# Shaping a minibinder for a takeout-like protein

A lysine stands among the many hydrophobic side chains of this site, on a takeout-like protein from darkling beetles (Tenebrionidae). The binder has 67 residues, with two strands and a long helix. All structures and binding outcomes here are computed, and none has been checked by experiment.

Target: MKRFILFLCFAFCENAKLPPNFQKCNRNQADLKECVLKAAQNGISQLTRAYDKINIPNLEPFEVPEVIVGQGSGTVAVDQNFKNCKFSGFYKMKLEQFEFDFDKKILHILGTFPDITKKCDYELDGKVLLLPIKGTGKSTVVLENLVADVVFPFEEY

Starting binder: MIILKAKKIHLRYDGAKVEVDDEDDDEILELLQEEQQLRQIKKIVTQMAEKLLFIIAGFMGIDFDDD

Here is the predicted structure of the unmutated complex.
Amino acid sequence: MKRFILFLCFAFCENAKLPPNFQKCNRNQADLKECVLKAAQNGISQLTRAYDKINIPNLEPFEVPEVIVGQGSGTVAVDQNFKNCKFSGFYKMKLEQFEFDFDKKILHILGTFPDITKKCDYELDGKVLLLPIKGTGKSTVVLENLVADVVFPFEEY
Amino acid sequence: MIILKAKKIHLRYDGAKVEVDDEDDDEILELLQEEQQLRQIKKIVTQMAEKLLFIIAGFMGIDFDDD
Repeated sequence: MKRFILFLCFAFCENAKLPPNFQKCNRNQADLKECVLKAAQNGISQLTRAYDKINIPNLEPFEVPEVIVGQGSGTVAVDQNFKNCKFSGFYKMKLEQFEFDFDKKILHILGTFPDITKKCDYELDGKVLLLPIKGTGKSTVVLENLVADVVFPFEEY
Repeated sequence: MIILKAKKIHLRYDGAKVEVDDEDDDEILELLQEEQQLRQIKKIVTQMAEKLLFIIAGFMGIDFDDD
């Protein structure tokens, strides 16, 4: 469970300049909701490289060295090891909502990834319905129209 | 200054398409399409979407440091 705010990272990066083309909004402007949504959309579309000086990793593709899917129960008892996984498509997210509610103190984000693609090498070892299964190869998984509905509670100081 | 706390994330998708590069093994393809595997992939994608959105929300918080 990763519920921690990266507060220390932001504290150390408070003096860092934003990457070029990130828009700013003033809390008191009349069109704040529209400004924030546009700024967030532009920022997401720029996350196609690392920004090492402000500790943003490359998310296109995002690389995961190993993903282990544990043994199932019942008819499937197979260890599944996925290696050299690459996840792509995060930058294509289309935001519907990116809204600060200062009364409820929540940030509500609603958007859709048209597609997220996972490409991995795989290794399988086990049994399906008592039949031995062993193999290696490459797999591709595409999640289509992945909708994200996210709520961040926040505090102001 | 805005500080983000614990978050709630709900994900849903219309469908998943799974392709396996080794052609003639329908049993391996069926295994890789198991709901358990797709659930684990969804978990990783959720964590990455969370990280992406947390970064963006942090930048918007920096932009709100006017008094």

Each variant makes two swaps in the running best binder and is compared with it.

## K8E and R12K

Binder Lys8 and Arg12 make backbone hydrogen bonds to target Val151 and Val147, and Arg12 also rests against Val147. What do glutamate at 8 and lysine at 12 do?

Result: Predicted binding is essentially unchanged, and neither swap is kept. The pose shifts and position 12 loses its packing, but both backbone bonds survive, which may explain the tolerance.

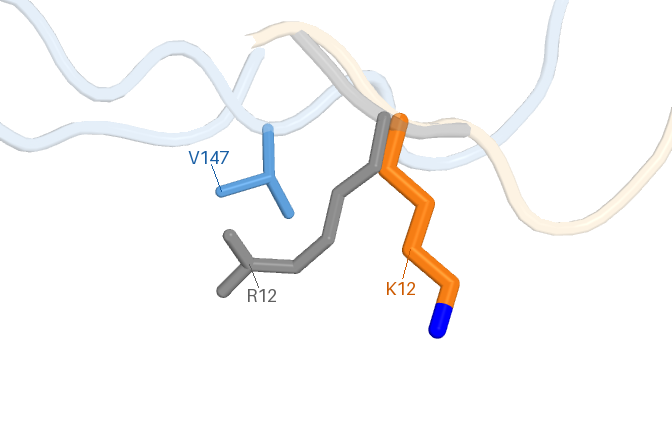
R12K beside target Val147, with the old side chain gray, the new one orange and target residues blue. Here and below, any dashes link polar atoms that lie close in one sampled model; only those that persist from model to model count as bonds in the text.

## Q40M and F64K

On the binder's helix, Gln40 touches target Val69 and Phe64 touches target Phe102. How do methionine and lysine fare there?

Result: Predicted affinity holds about level, so the running best stays. In a shifted pose, Met40 reaches target Val67, Phe82 and Lys118, while Lys64 finds no stable partner. Gain and loss may cancel.

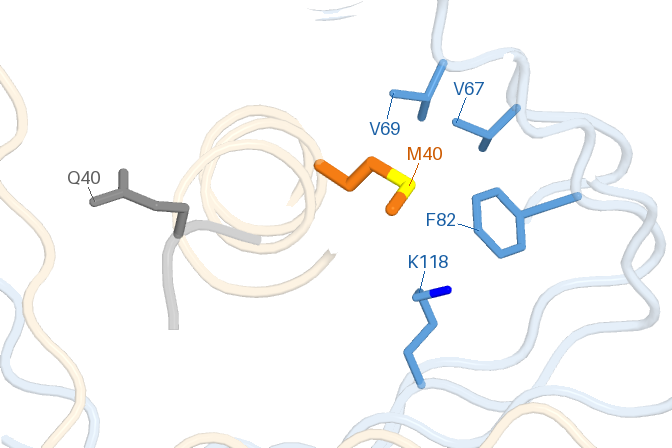
Q40M with target Val67, Val69, Phe82 and Lys118.

## I2K and D21S

Binder Ile2 lies against target Phe100 and Phe154, while Asp21 pairs its backbone with target Lys138. What follows from lysine at 2 and serine at 21?

Result: Predicted binding is improved, and both swaps carry forward. Lys2 bonds to the backbone of target Glu155 and leans on Tyr157, while binder Met1 takes over the phenylalanine patch, including Phe102. Ser21 adds a hydrogen bond to the Lys138 backbone. Either change could be responsible.

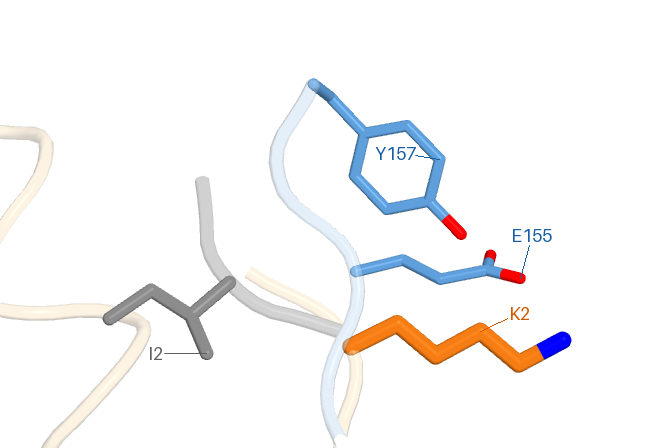
I2K with target Glu155 and Tyr157.

## G15K and I56L

Binder Gly15 bonds to the backbone of target Glu144, and Ile56 nestles among target Ala40, Ile44, Leu47 and Phe98. What happens with lysine and leucine?

Result: The model finds binding about as likely, and the running best stands. Lys15 adds contact with Glu144, while Leu56 keeps only Ile44 and Phe98, possibly an even trade.

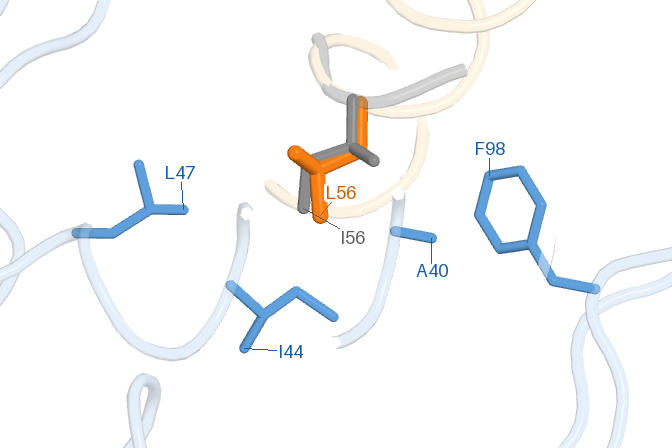
I56L with target Ala40, Ile44, Leu47 and Phe98.

## K8I and E50A

Binder Lys8 now forms a salt bridge with target Asp149 besides its bond to Val151, and Glu50 lies against target Phe152. What do isoleucine and alanine bring?

Result: Predicted affinity falls, and the variant is dropped. The pose shifts, Ile8 trades both bonds for contact with target Val150, and Ala50 hardly reaches Phe152. Lost charge pairing and lost packing may both matter.

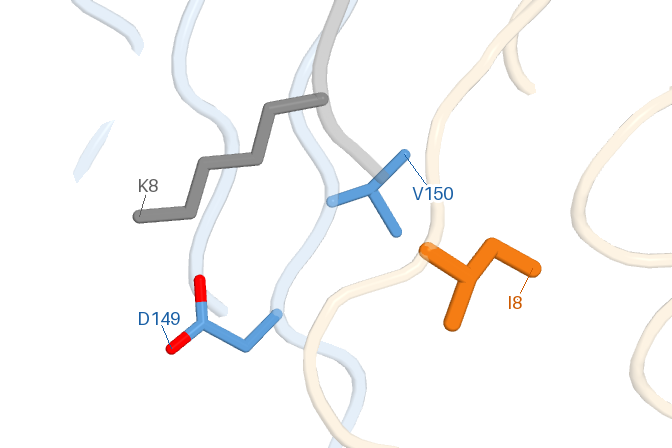
K8I with target Asp149 and Val150.

## A16G and I41K

Binder Ala16 grazes target Val142 and Leu143, while Ile41 sits against target Lys118, Val141 and Leu143. How does the design respond to glycine and lysine?

Result: It is far less likely to bind, by the model, which cannot place it reliably. Lys41 would bring positive charge beside another lysine and hydrophobic groups, and glycine may loosen the strand.

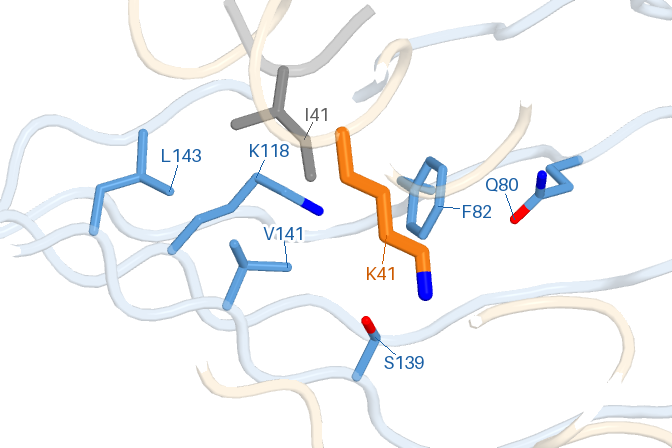
I41K with target residues including Lys118, Val141 and Leu143.

## L11Y and Q37L

Binder Leu11 touches target Ala148, and Gln37 has no lasting partner. What comes of tyrosine at 11 and leucine at 37?

Result: Predicted binding is reduced. Tyr11 adds target Leu146 and Leu37 meets target Lys118 and Leu143, but binder Leu32, Ile41 and Glu50 each lose a contact. The new side chains may disturb the helix's seating.

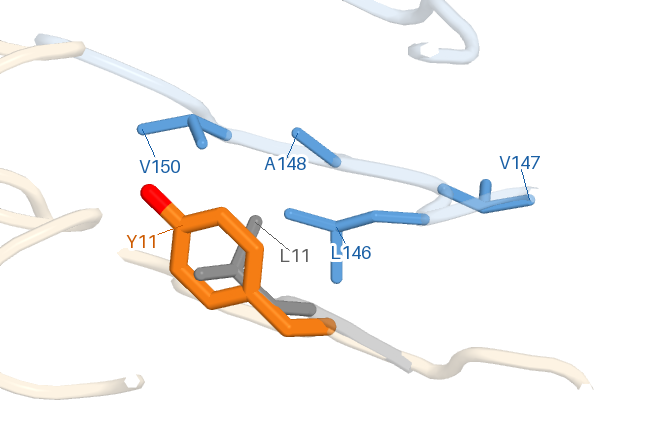
L11Y with target Leu146, Val147, Ala148 and Val150.

## Y13F and F54M

Binder Tyr13 rests on target Leu143 and Leu146, and Phe54 on target Phe152. What do phenylalanine and methionine change?

Result: Predicted affinity rises, making this the running best. Both positions keep their partners, and binder Asp63 gains a hydrogen bond to the target Cys25 backbone. Shedding a hydroxyl beside two leucines may help, as may methionine's flexibility.

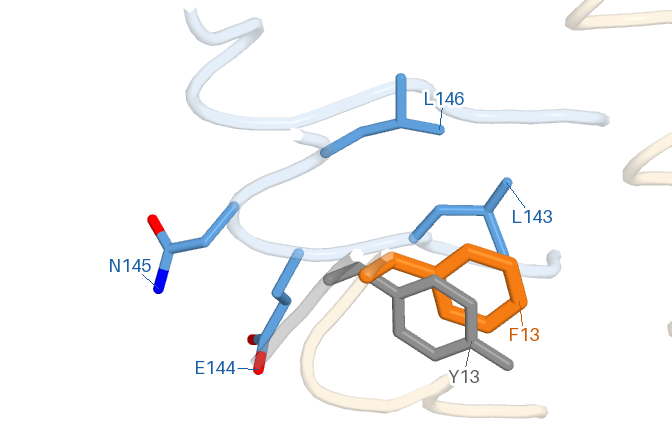
Y13F with target Leu143, Glu144, Asn145 and Leu146.

## M1L and K8E

Binder Met1 covers target Phe100, Phe102 and Phe154, and Lys8 pairs with target Asp149. What happens with leucine at 1 and glutamate at 8?

Result: Predicted binding is reduced. Leu1 keeps all three rings and adds target Glu156, but Glu8 loses the salt bridge. That bridge was absent when K8E was first tolerated, which could explain the difference, though M1L may contribute.

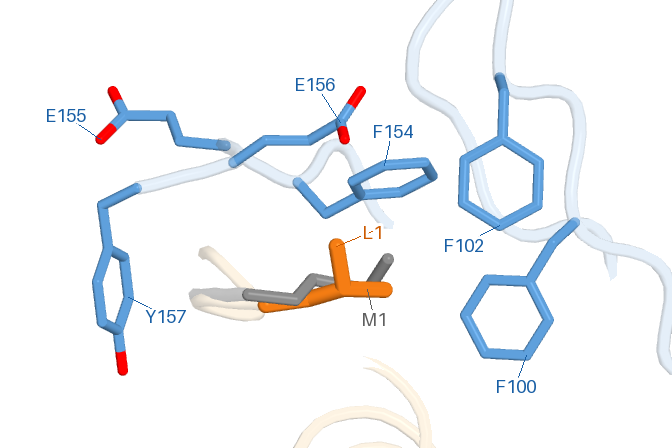
M1L with target residues including Phe100, Phe102 and Phe154.

## A16Q and V20Y

Binder Ala16 skims target Val141, Val142 and Leu143, while Val20 contacts target Tyr122 and Ser139. How do glutamine and tyrosine fare?

Result: Predicted affinity falls sharply. Neither gains a partner, and binder Val45, Leu52 and Met60 each lose a hydrophobic contact. Extra bulk on the strand may displace the helix.

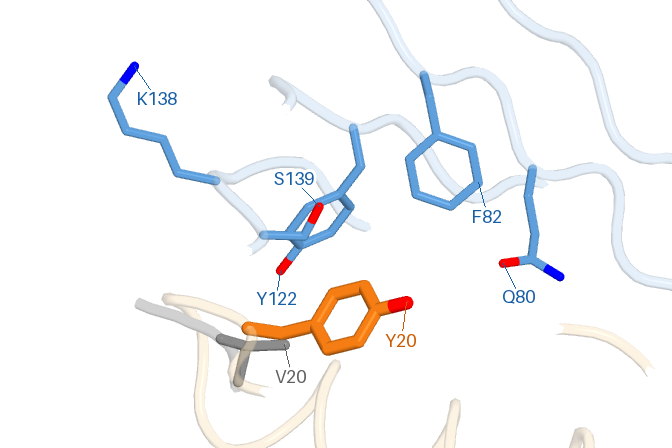
V20Y with target residues including Tyr122 and Ser139.

## I41L and E50R

Binder Ile41 meets target Lys118, Val141 and Leu143, and Glu50 meets target Phe152. What do leucine and arginine do?

Result: Predicted binding is greatly reduced. Leu41 retains only Leu143, Arg50 scarcely contacts Phe152, and binder Val45 leaves target Phe87 and Phe90. Isoleucine's branching may fit better, but the charge reversal could matter too.

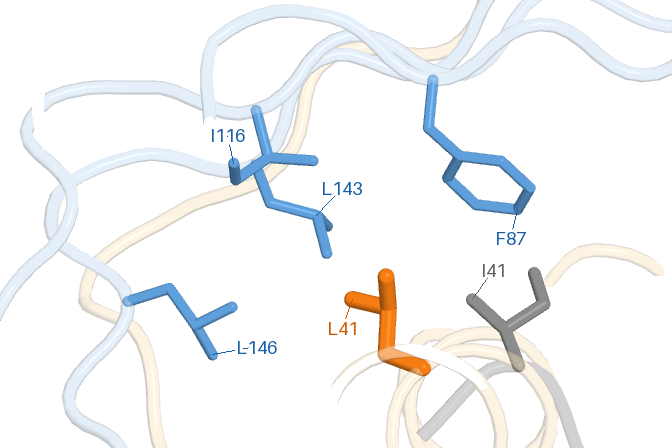
I41L with target Phe87, Ile116, Leu143 and Leu146.

## I9Y and K17V

Binder Ile9 lies on target Val150, while Lys17 bonds to the target Val142 backbone and forms a salt bridge with Glu144. What follows from tyrosine and valine?

Result: The variant is much less likely to bind, by the model. Tyr9 keeps Val150 and Val17 keeps the backbone bond, but the salt bridge disappears and binder Ile41 loses contacts. Missing charge or added bulk could be the cause.

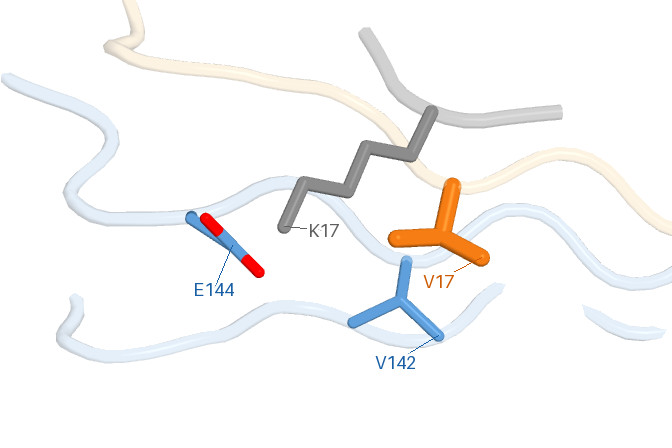
K17V with target Val142 and Glu144.

## Q37E and F59A

Binder Gln37 now touches target Phe82, and Phe59 spans target Leu18, Pro19, Phe22, Ile54 and Ile56. What happens with glutamate and alanine?

Result: Predicted binding is improved, and both swaps are kept. Glu37 forms a salt bridge with target Lys118, hydrogen-bonds to Ser139 and contacts Phe82 and Val141. Binder Asp22 and Glu23 gain hydrogen bonds to target Tyr122 and Thr136. Ala59 retains only Ile56, so the polar gains may outweigh lost packing, or the smaller residue may let the helix settle.

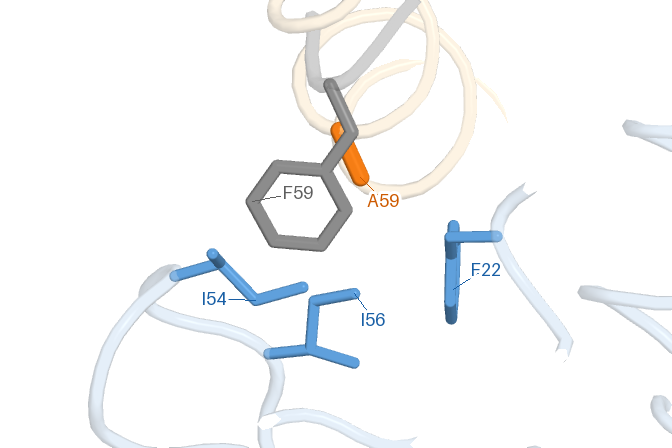
F59A with target Phe22, Ile54 and Ile56.

## L11M and E37M

Binder Leu11 contacts target Leu146 and Ala148, while Glu37 bonds to target Lys118 and Ser139. What does methionine do at both positions?

Result: Predicted affinity drops steeply. Met11 keeps only Ala148, Met37 has no persistent contact, and binder Asp22 and Glu23 lose hydrogen bonds. Leaving Lys118 without its acidic partner is a plausible cause, though L11M may share the blame.

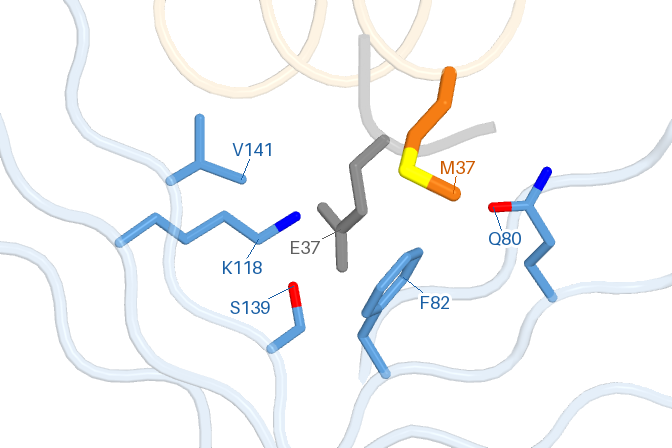
E37M with target residues including Lys118 and Ser139.

## G15K and I56L, revisited

Binder Gly15 still bonds to target Glu144, and Ile56 now touches target Ile44, Leu47 and Phe98. How do lysine and leucine fare in this background?

Result: Predicted binding is strongly reduced. Lys15 again leans on Glu144, and Leu56 trades Leu47 for target Phe22 and Ala40. Binder Asp22 and Glu23 lose their hydrogen bonds. This pair was neutral earlier, so its effect apparently depends on the surrounding sequence.

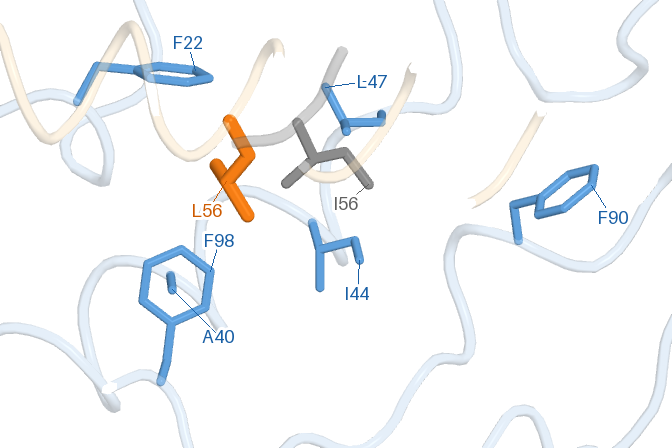
I56L with target residues including Phe22, Ala40, Ile44 and Phe98.

## M1L and D14S

Binder Met1 covers target Phe100, Phe102 and Phe154, while Asp14 hydrogen-bonds to target Asn145 and the Glu144 backbone. What do leucine and serine bring?

Result: Binding is far less likely, by the model, and no dependable pose emerges. Leu1 preserved its packing earlier, which casts suspicion on losing Asp14, though neither swap is tested alone.

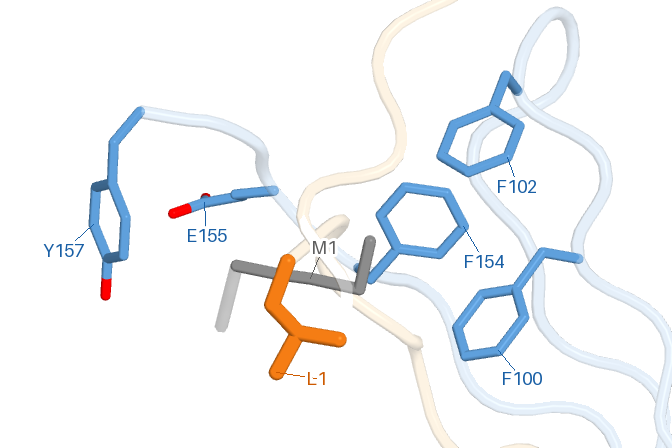
M1L, overlaid on the earlier pose, with target residues including Phe100, Phe102 and Phe154.

## Q47E and D65E

Neither binder Gln47 nor Asp65 holds a consistent target contact. What does glutamate do at each?

Result: Predicted affinity falls sharply. Neither glutamate engages the target, yet binder Asp22 and Glu23 lose their hydrogen bonds. The local contacts do not explain this.

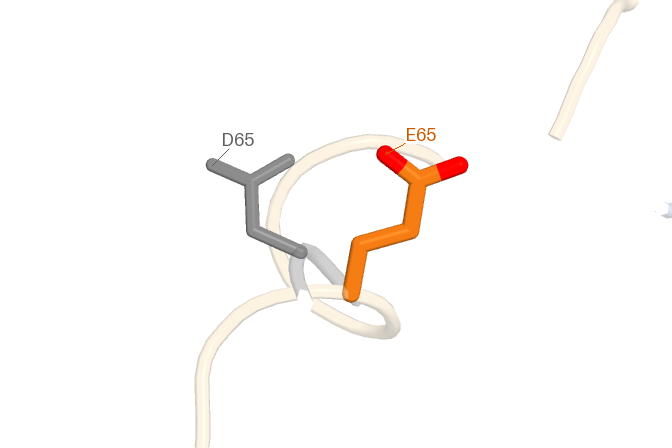
D65E, with no target residue near enough to draw.

## What this target wants

The overall best design carries I2K, D21S, Y13F, F54M, Q37E and F59A. Its modelled interface is confident, and its predicted binding is much improved over the start.

Final binder: MKILKAKKIHLRFDGAKVEVSDEDDDEILELLQEEQELRQIKKIVTQMAEKLLMIIAGAMGIDFDDD

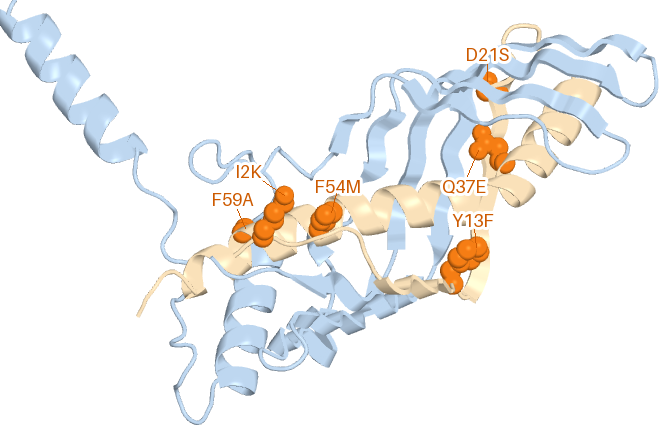
The final complex, with the target pale blue, the binder pale orange and changed side chains as orange spheres.

The predictions favor binder strands that pair backbone to backbone along the target from Thr136 to Glu155, with hydrophobic Ile9, Leu11, Phe13 and Val20 resting on its side chains. Binder Met1 and Phe64 cover the patch around target Phe100, and Ile41, Ile44, Met48, Leu52, Ile56 and Met60 give the helix its hydrophobic face. Position 59 can be small.

They also favor specific polar partners: binder Glu37 for target Lys118 and Ser139, Lys17 for Glu144, Asp14 for Asn145, and Asp22 and Glu23 for Tyr122 and Thr136.

Since swaps come in pairs, the cautions are tentative. The predictions weigh against removing those polar partners, adding bulk at binder positions 9, 11 or 20, and replacing Ala16, Ile41 or Glu50. Even a swap tolerated in one background may lower predicted affinity in another.